The target is a MafI family immunity protein from Cupriavidus.

Target sequence: MTADPDHYAKLEKLLRDALDQVSTVLPERDKTDVSEYLDYGEYGVAYELLTFVLDKQQIAHPKELRQAGGEMGLLE

Starting minibinder: MSNLSPLEKLRYFGIRDALRIVDEKLPGLSKKEQAAARAGIADYVLRIIEENPGISEEEVDEILRELEEKPGEVLERYEEERKNQ

Every structure and binding effect here comes from computation rather than measurement.

## Round 1: A39G

If A39G is the only change to the binder, does binding stay the same?

Result: Yes, predicted binding is about level. Both alanine and glycine only graze target E42 from the binder's second helix, so the methyl group seems dispensable. The starting design remains the incumbent, the best so far.

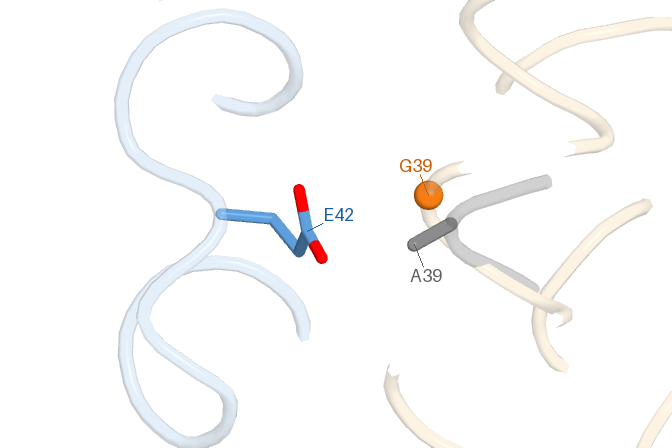
A39G beside target E42, with the old side chain gray, the new one orange and target residues blue. In every panel, a dashed line is a polar contact in that particular model; the text goes by what most predictions agree on, which may be fewer bonds.

## Round 2: I15V+L19R+K31P

Should I15V+L19R+K31P be a priority?

Result: No, predicted binding falls. In the incumbent's first helix, I15 rests against target Y37 and makes a backbone hydrogen bond to it, while L19 meets target D33 and Y37. Binder K31 has no lasting contact. The variant cannot be placed reliably, and lost packing or a proline in helix 2 could be responsible.

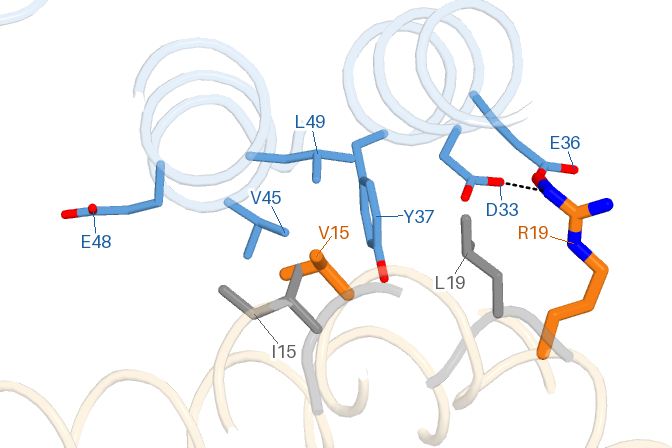
I15V and L19R near target D33, Y37 and L49.

## Round 3: E8P

How does E8P rate?

Result: Most likely harmful to predicted binding. Binder E8 lies against target F52, and with proline the binding position becomes uncertain. Proline lacks a backbone amide hydrogen, so it may disturb helix 1 as well as that contact.

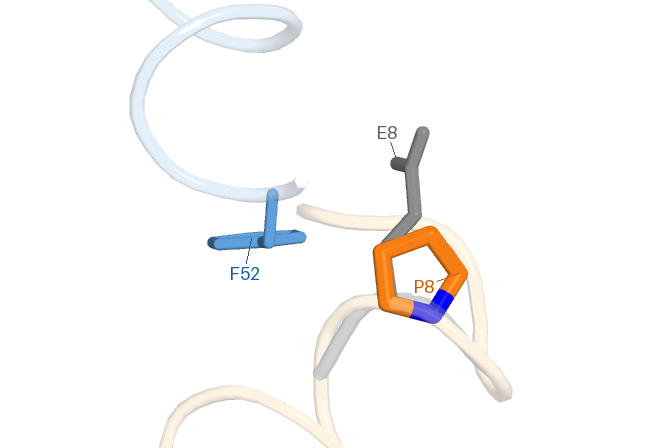
E8P overlaid on the incumbent's pose, beside target F52.

## Round 4: Y12I+I15V+R38F

Keep, cut or shrug at Y12I+I15V+R38F?

Result: Cut, as modelled binding worsens. Three contacts are altered together: binder Y12 on target F52 and V53, binder I15 on target Y37, and the hydrogen bond from binder R38 to target Y40, which a phenylalanine side chain cannot make. No dependable complex emerges, and the blame cannot be divided.

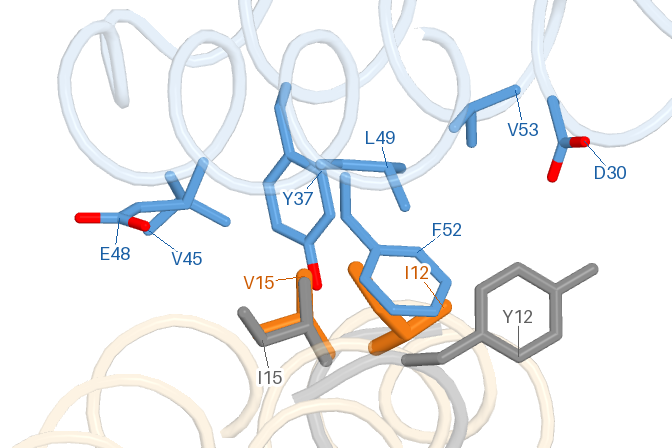
Y12I and I15V overlaid on the incumbent's pose, near target Y37, F52 and V53.

## Round 5: I15N

Is I15N a downgrade?

Result: Yes, a predicted downgrade. A polar amide replaces the hydrocarbon that sits against target Y37. Its contacts are unresolved, but shielding an amide from water without suitable partners is probably costly.

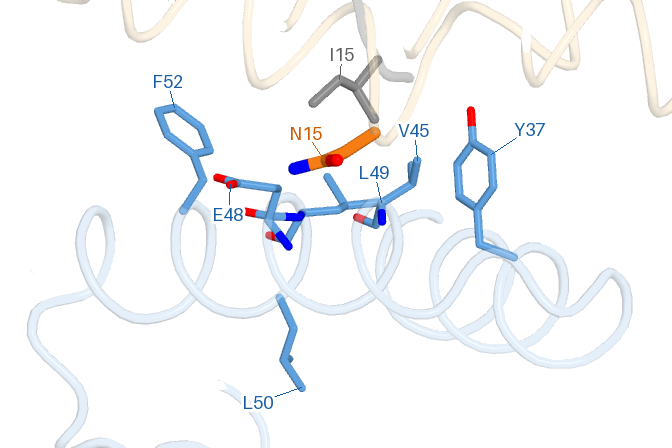
I15N overlaid on the incumbent's pose, among target Y37, V45 and L49.

## Round 6: I15H

Would I15H alone leave binding unchanged?

Result: No, it is predicted to decrease. The isoleucine contact with target Y37 gives way to no clear arrangement. Histidine's flat, polar ring may be a poor stand-in for an aliphatic chain.

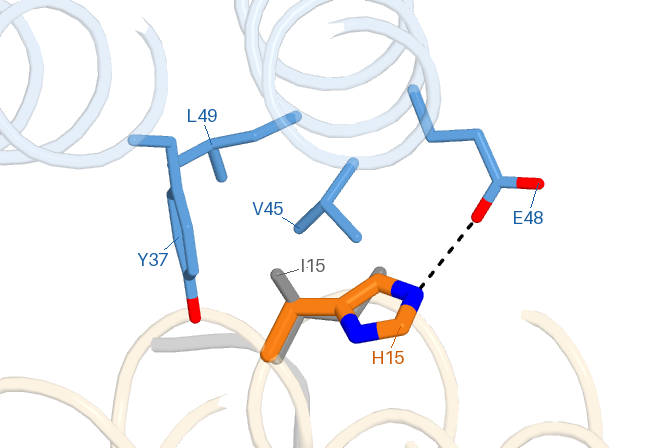
I15H among target Y37, V45, E48 and L49.

## Round 7: L19Q

Does L19Q deserve priority?

Result: No, computed binding drops. Glutamine has roughly the reach of the leucine that touches target D33 and Y37, yet the binder finds no convincing position. That suggests the tyrosine prefers a nonpolar neighbor.

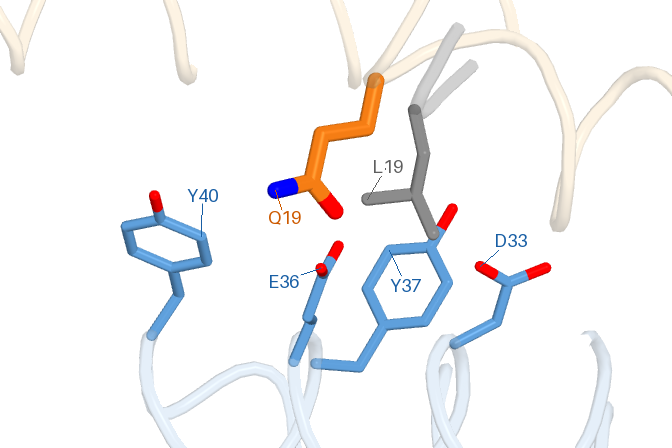
L19Q near target D33, E36, Y37 and Y40.

## Round 8: Y12K+R20Q+A42Y

What rating does Y12K+R20Q+A42Y earn?

Result: Probably harmful, by prediction. R20Q removes a positive charge near target R29, which could ease repulsion. However, Y12K takes the ring off target F52 and V53, and A42Y adds bulk where alanine meets target V45. The new geometry is uncertain, and the effects cannot be separated.

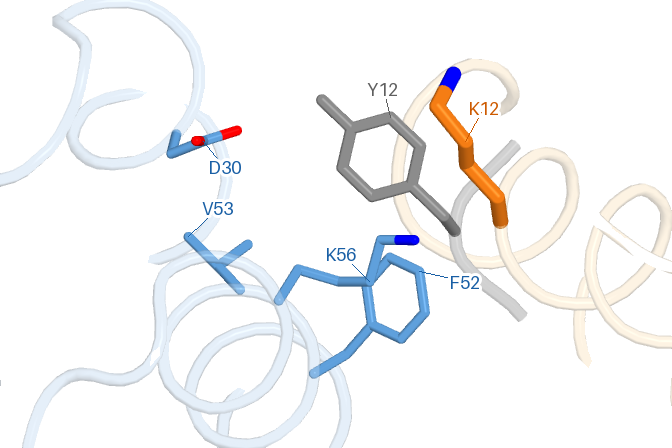
Y12K near target D30, F52, V53 and K56.

## Round 9: Y12I

What is the call on Y12I alone?

Result: Cut, since predicted binding weakens. Isoleucine is hydrophobic but shorter than the tyrosine lying on target F52 and V53, and the complex becomes poorly defined. Greasiness alone appears insufficient.

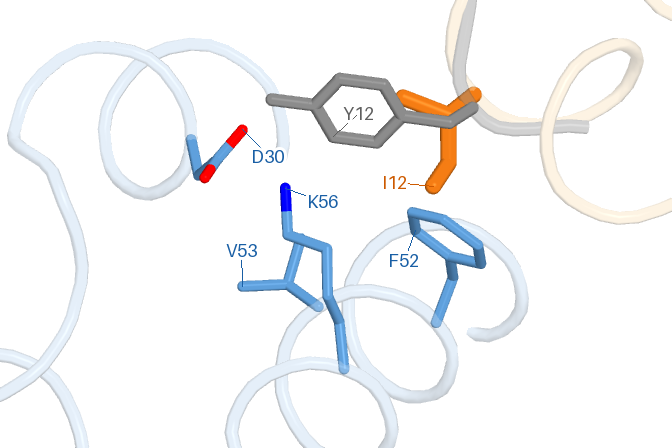
Y12I overlaid on the incumbent's pose, near target F52 and V53.

## Round 10: Y12F

Should Y12F count as a step down?

Result: Yes, the prediction is worse. Phenylalanine keeps the ring that meets target F52 and V53, losing only the hydroxyl, yet it yields no trustworthy pose. The hydroxyl itself seems to matter.

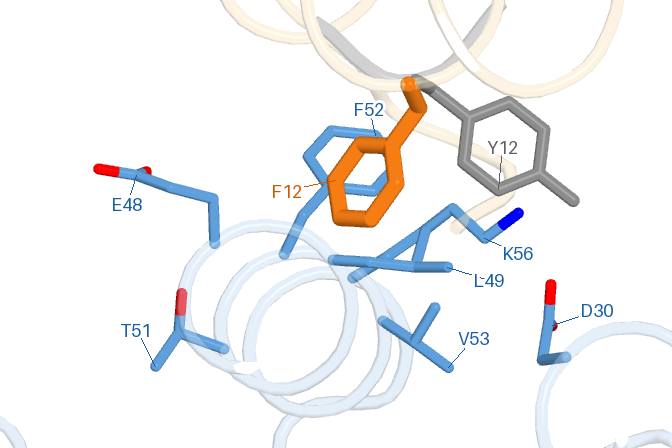
Y12F overlaid on the incumbent's pose, near target D30, L49, F52 and V53.

## Round 11: Y12V

With Y12V as the sole difference, does binding hold?

Result: No, it is expected to decline. Valine's contacts cannot be assigned, but it offers neither tyrosine's hydroxyl nor its reach toward target F52 and V53, which plausibly explains the loss.

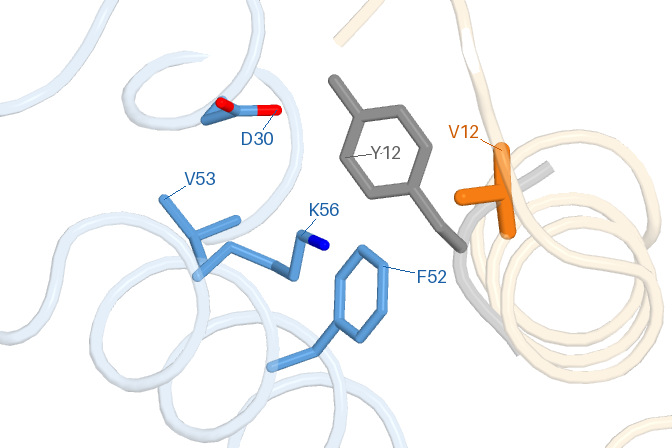
Y12V near target D30, F52 and V53.

## Round 12: A39K

Is A39K worth moving up the queue?

Result: Not particularly, as predicted binding is about unchanged. Alanine only brushes target E42, and lysine might in principle pair with that acid. The pose is too uncertain to support a salt bridge, and the incumbent stands.

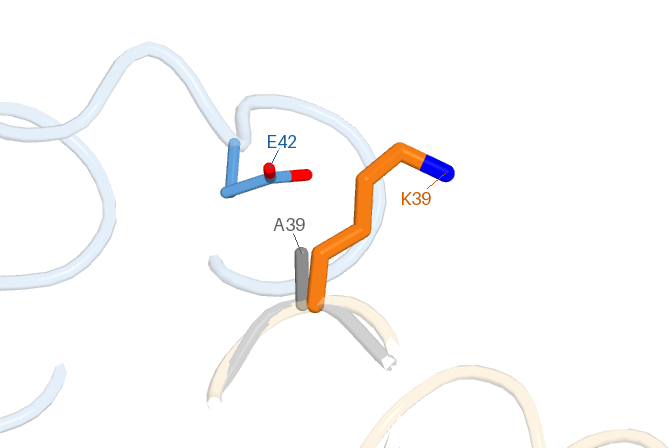
A39K beside target E42.

## Round 13: Y12R

How should we rate Y12R?

Result: Likely harmful to modelled binding. Arginine is long and can donate hydrogen bonds, but it leaves the binder's placement in doubt. Its charged tip probably suits target F52 and V53 less well than tyrosine's ring does.

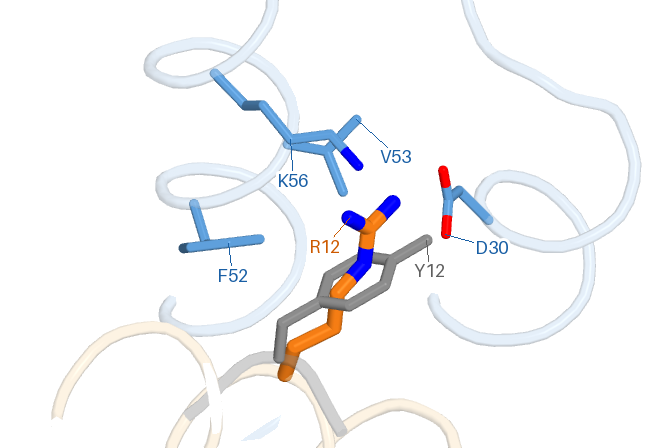
Y12R overlaid on the incumbent's pose, near target D30, F52 and V53.

## Round 14: Y12I+A18V+P27K

Does Y12I+A18V+P27K stay or go?

Result: It goes, because computed binding worsens. Binder A18 hardly reaches target Y37, and binder P27, in a loop, makes no consistent contact. The variant's interface is unresolved, but Y12I is unfavorable alone and could account for the decline.

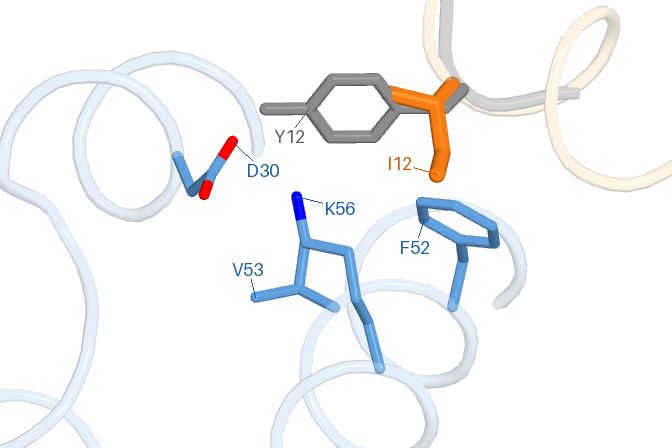
Y12I overlaid on the incumbent's pose, near target F52, V53 and K56.

## Round 15: I15L+A39G+D43Q

Is I15L+A39G+D43Q a downgrade from the incumbent?

Result: No, it is a predicted upgrade and becomes the new incumbent. Binder L15 keeps the backbone hydrogen bond to target Y37, while its packing shifts from that ring to target V45 and L49. Leucine branches farther from the backbone than isoleucine, which may fit this hydrophobic patch better.

Binder Q43 hydrogen-bonds to target E42, whereas the old aspartate has no steady contact and shares that acid's charge. Binder A42 also gains contact with target Y37, and binder L46 with target V45. Binder G39 still only skims target E42 and is neutral alone, so the other two substitutions are likelier contributors, though neither is isolated.

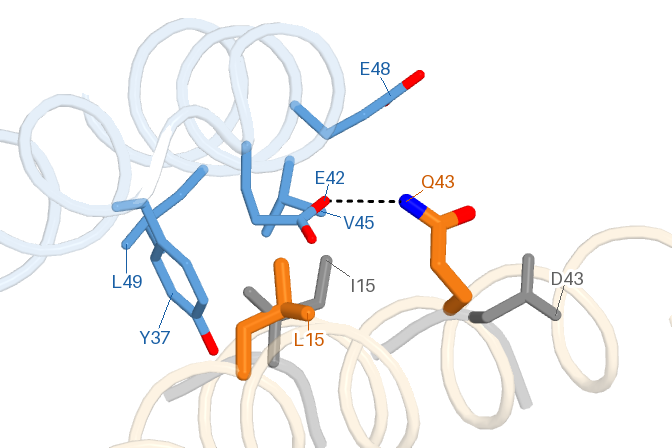
I15L and D43Q with target Y37, E42, V45 and L49.

## Round 16: F13N

If only F13N is added to the new incumbent, is binding the same?

Result: No, it is predicted to increase, and F13N is carried forward. Neither residue at this helix 1 position steadily touches the target, so contacts do not explain the gain.

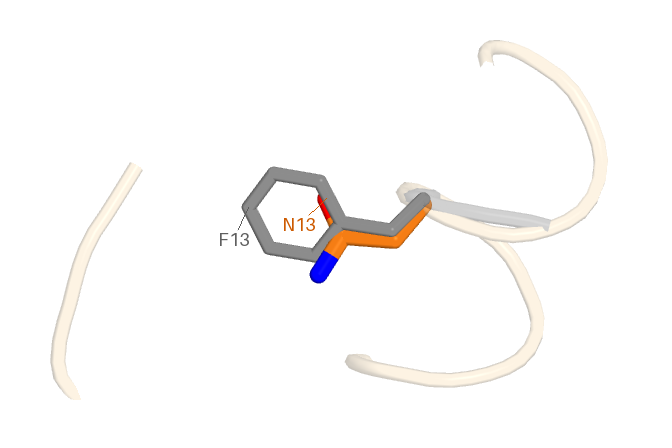
F13N, with no target residue close enough to draw.

## Round 17: L67I

Should L67I be prioritized?

Result: Yes, predicted binding rises sharply, and the substitution is kept. Position 67, in the binder's third helix, has no stable target contact before or after. Elsewhere, binder R20 gains a salt bridge to target D33. Altered packing between the binder's helices might reposition helix 1, but that link is an inference.

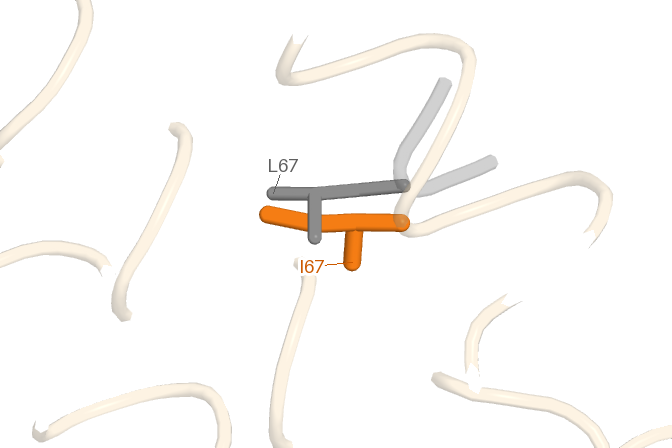
L67I, with no target residue near enough to show.

## The final design

The overall best carries F13N+I15L+A39G+D43Q+L67I. It is predicted to bind far better than the start, with a confidently modelled interface.

Final sequence: MSNLSPLEKLRYNGLRDALRIVDEKLPGLSKKEQAAARGGIAQYVLRIIEENPGISEEEVDEILREIEEKPGEVLERYEEERKNQ

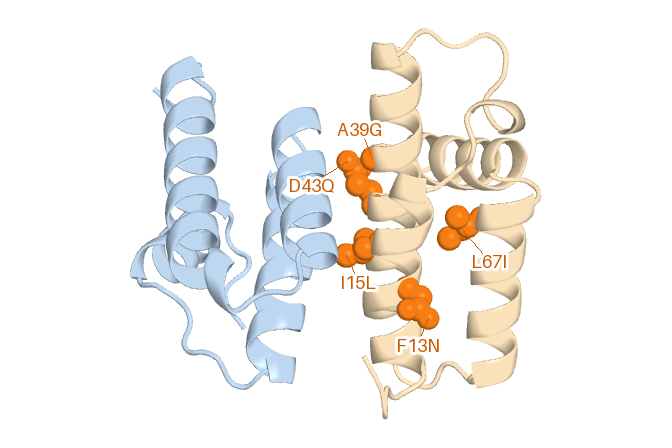
The final complex, with the target pale blue, the binder pale orange and side chains that differ from the start as orange spheres.

## What this target wants

The predictions favor a binder that covers the target's Y37, V45, L49, F52 and V53. At binder position 12, tyrosine beats every replacement tried. In the final model it touches target L49, F52 and V53 and hydrogen-bonds to target D30, which may be why even phenylalanine falls short. Binder positions 15 and 19 favor aliphatic side chains, with one leucine on target V45 and L49 and the other on target D33, E36, Y37 and Y40. Binder A42 and L46 extend the packing around target V45.

Around this core, the favored design pairs polar groups. Binder E8, R11 and R20 form salt bridges with target K56, E48 and D33 respectively, and a neutral glutamine at binder position 43 meets target E42.

The predictions argue against replacing binder Y12, putting polar residues at 15 or 19, or placing proline at 8, while position 39 seems tolerant. They also reward looking beyond the interface, since binder N13 and I67 each improve predicted binding without steadily touching the target.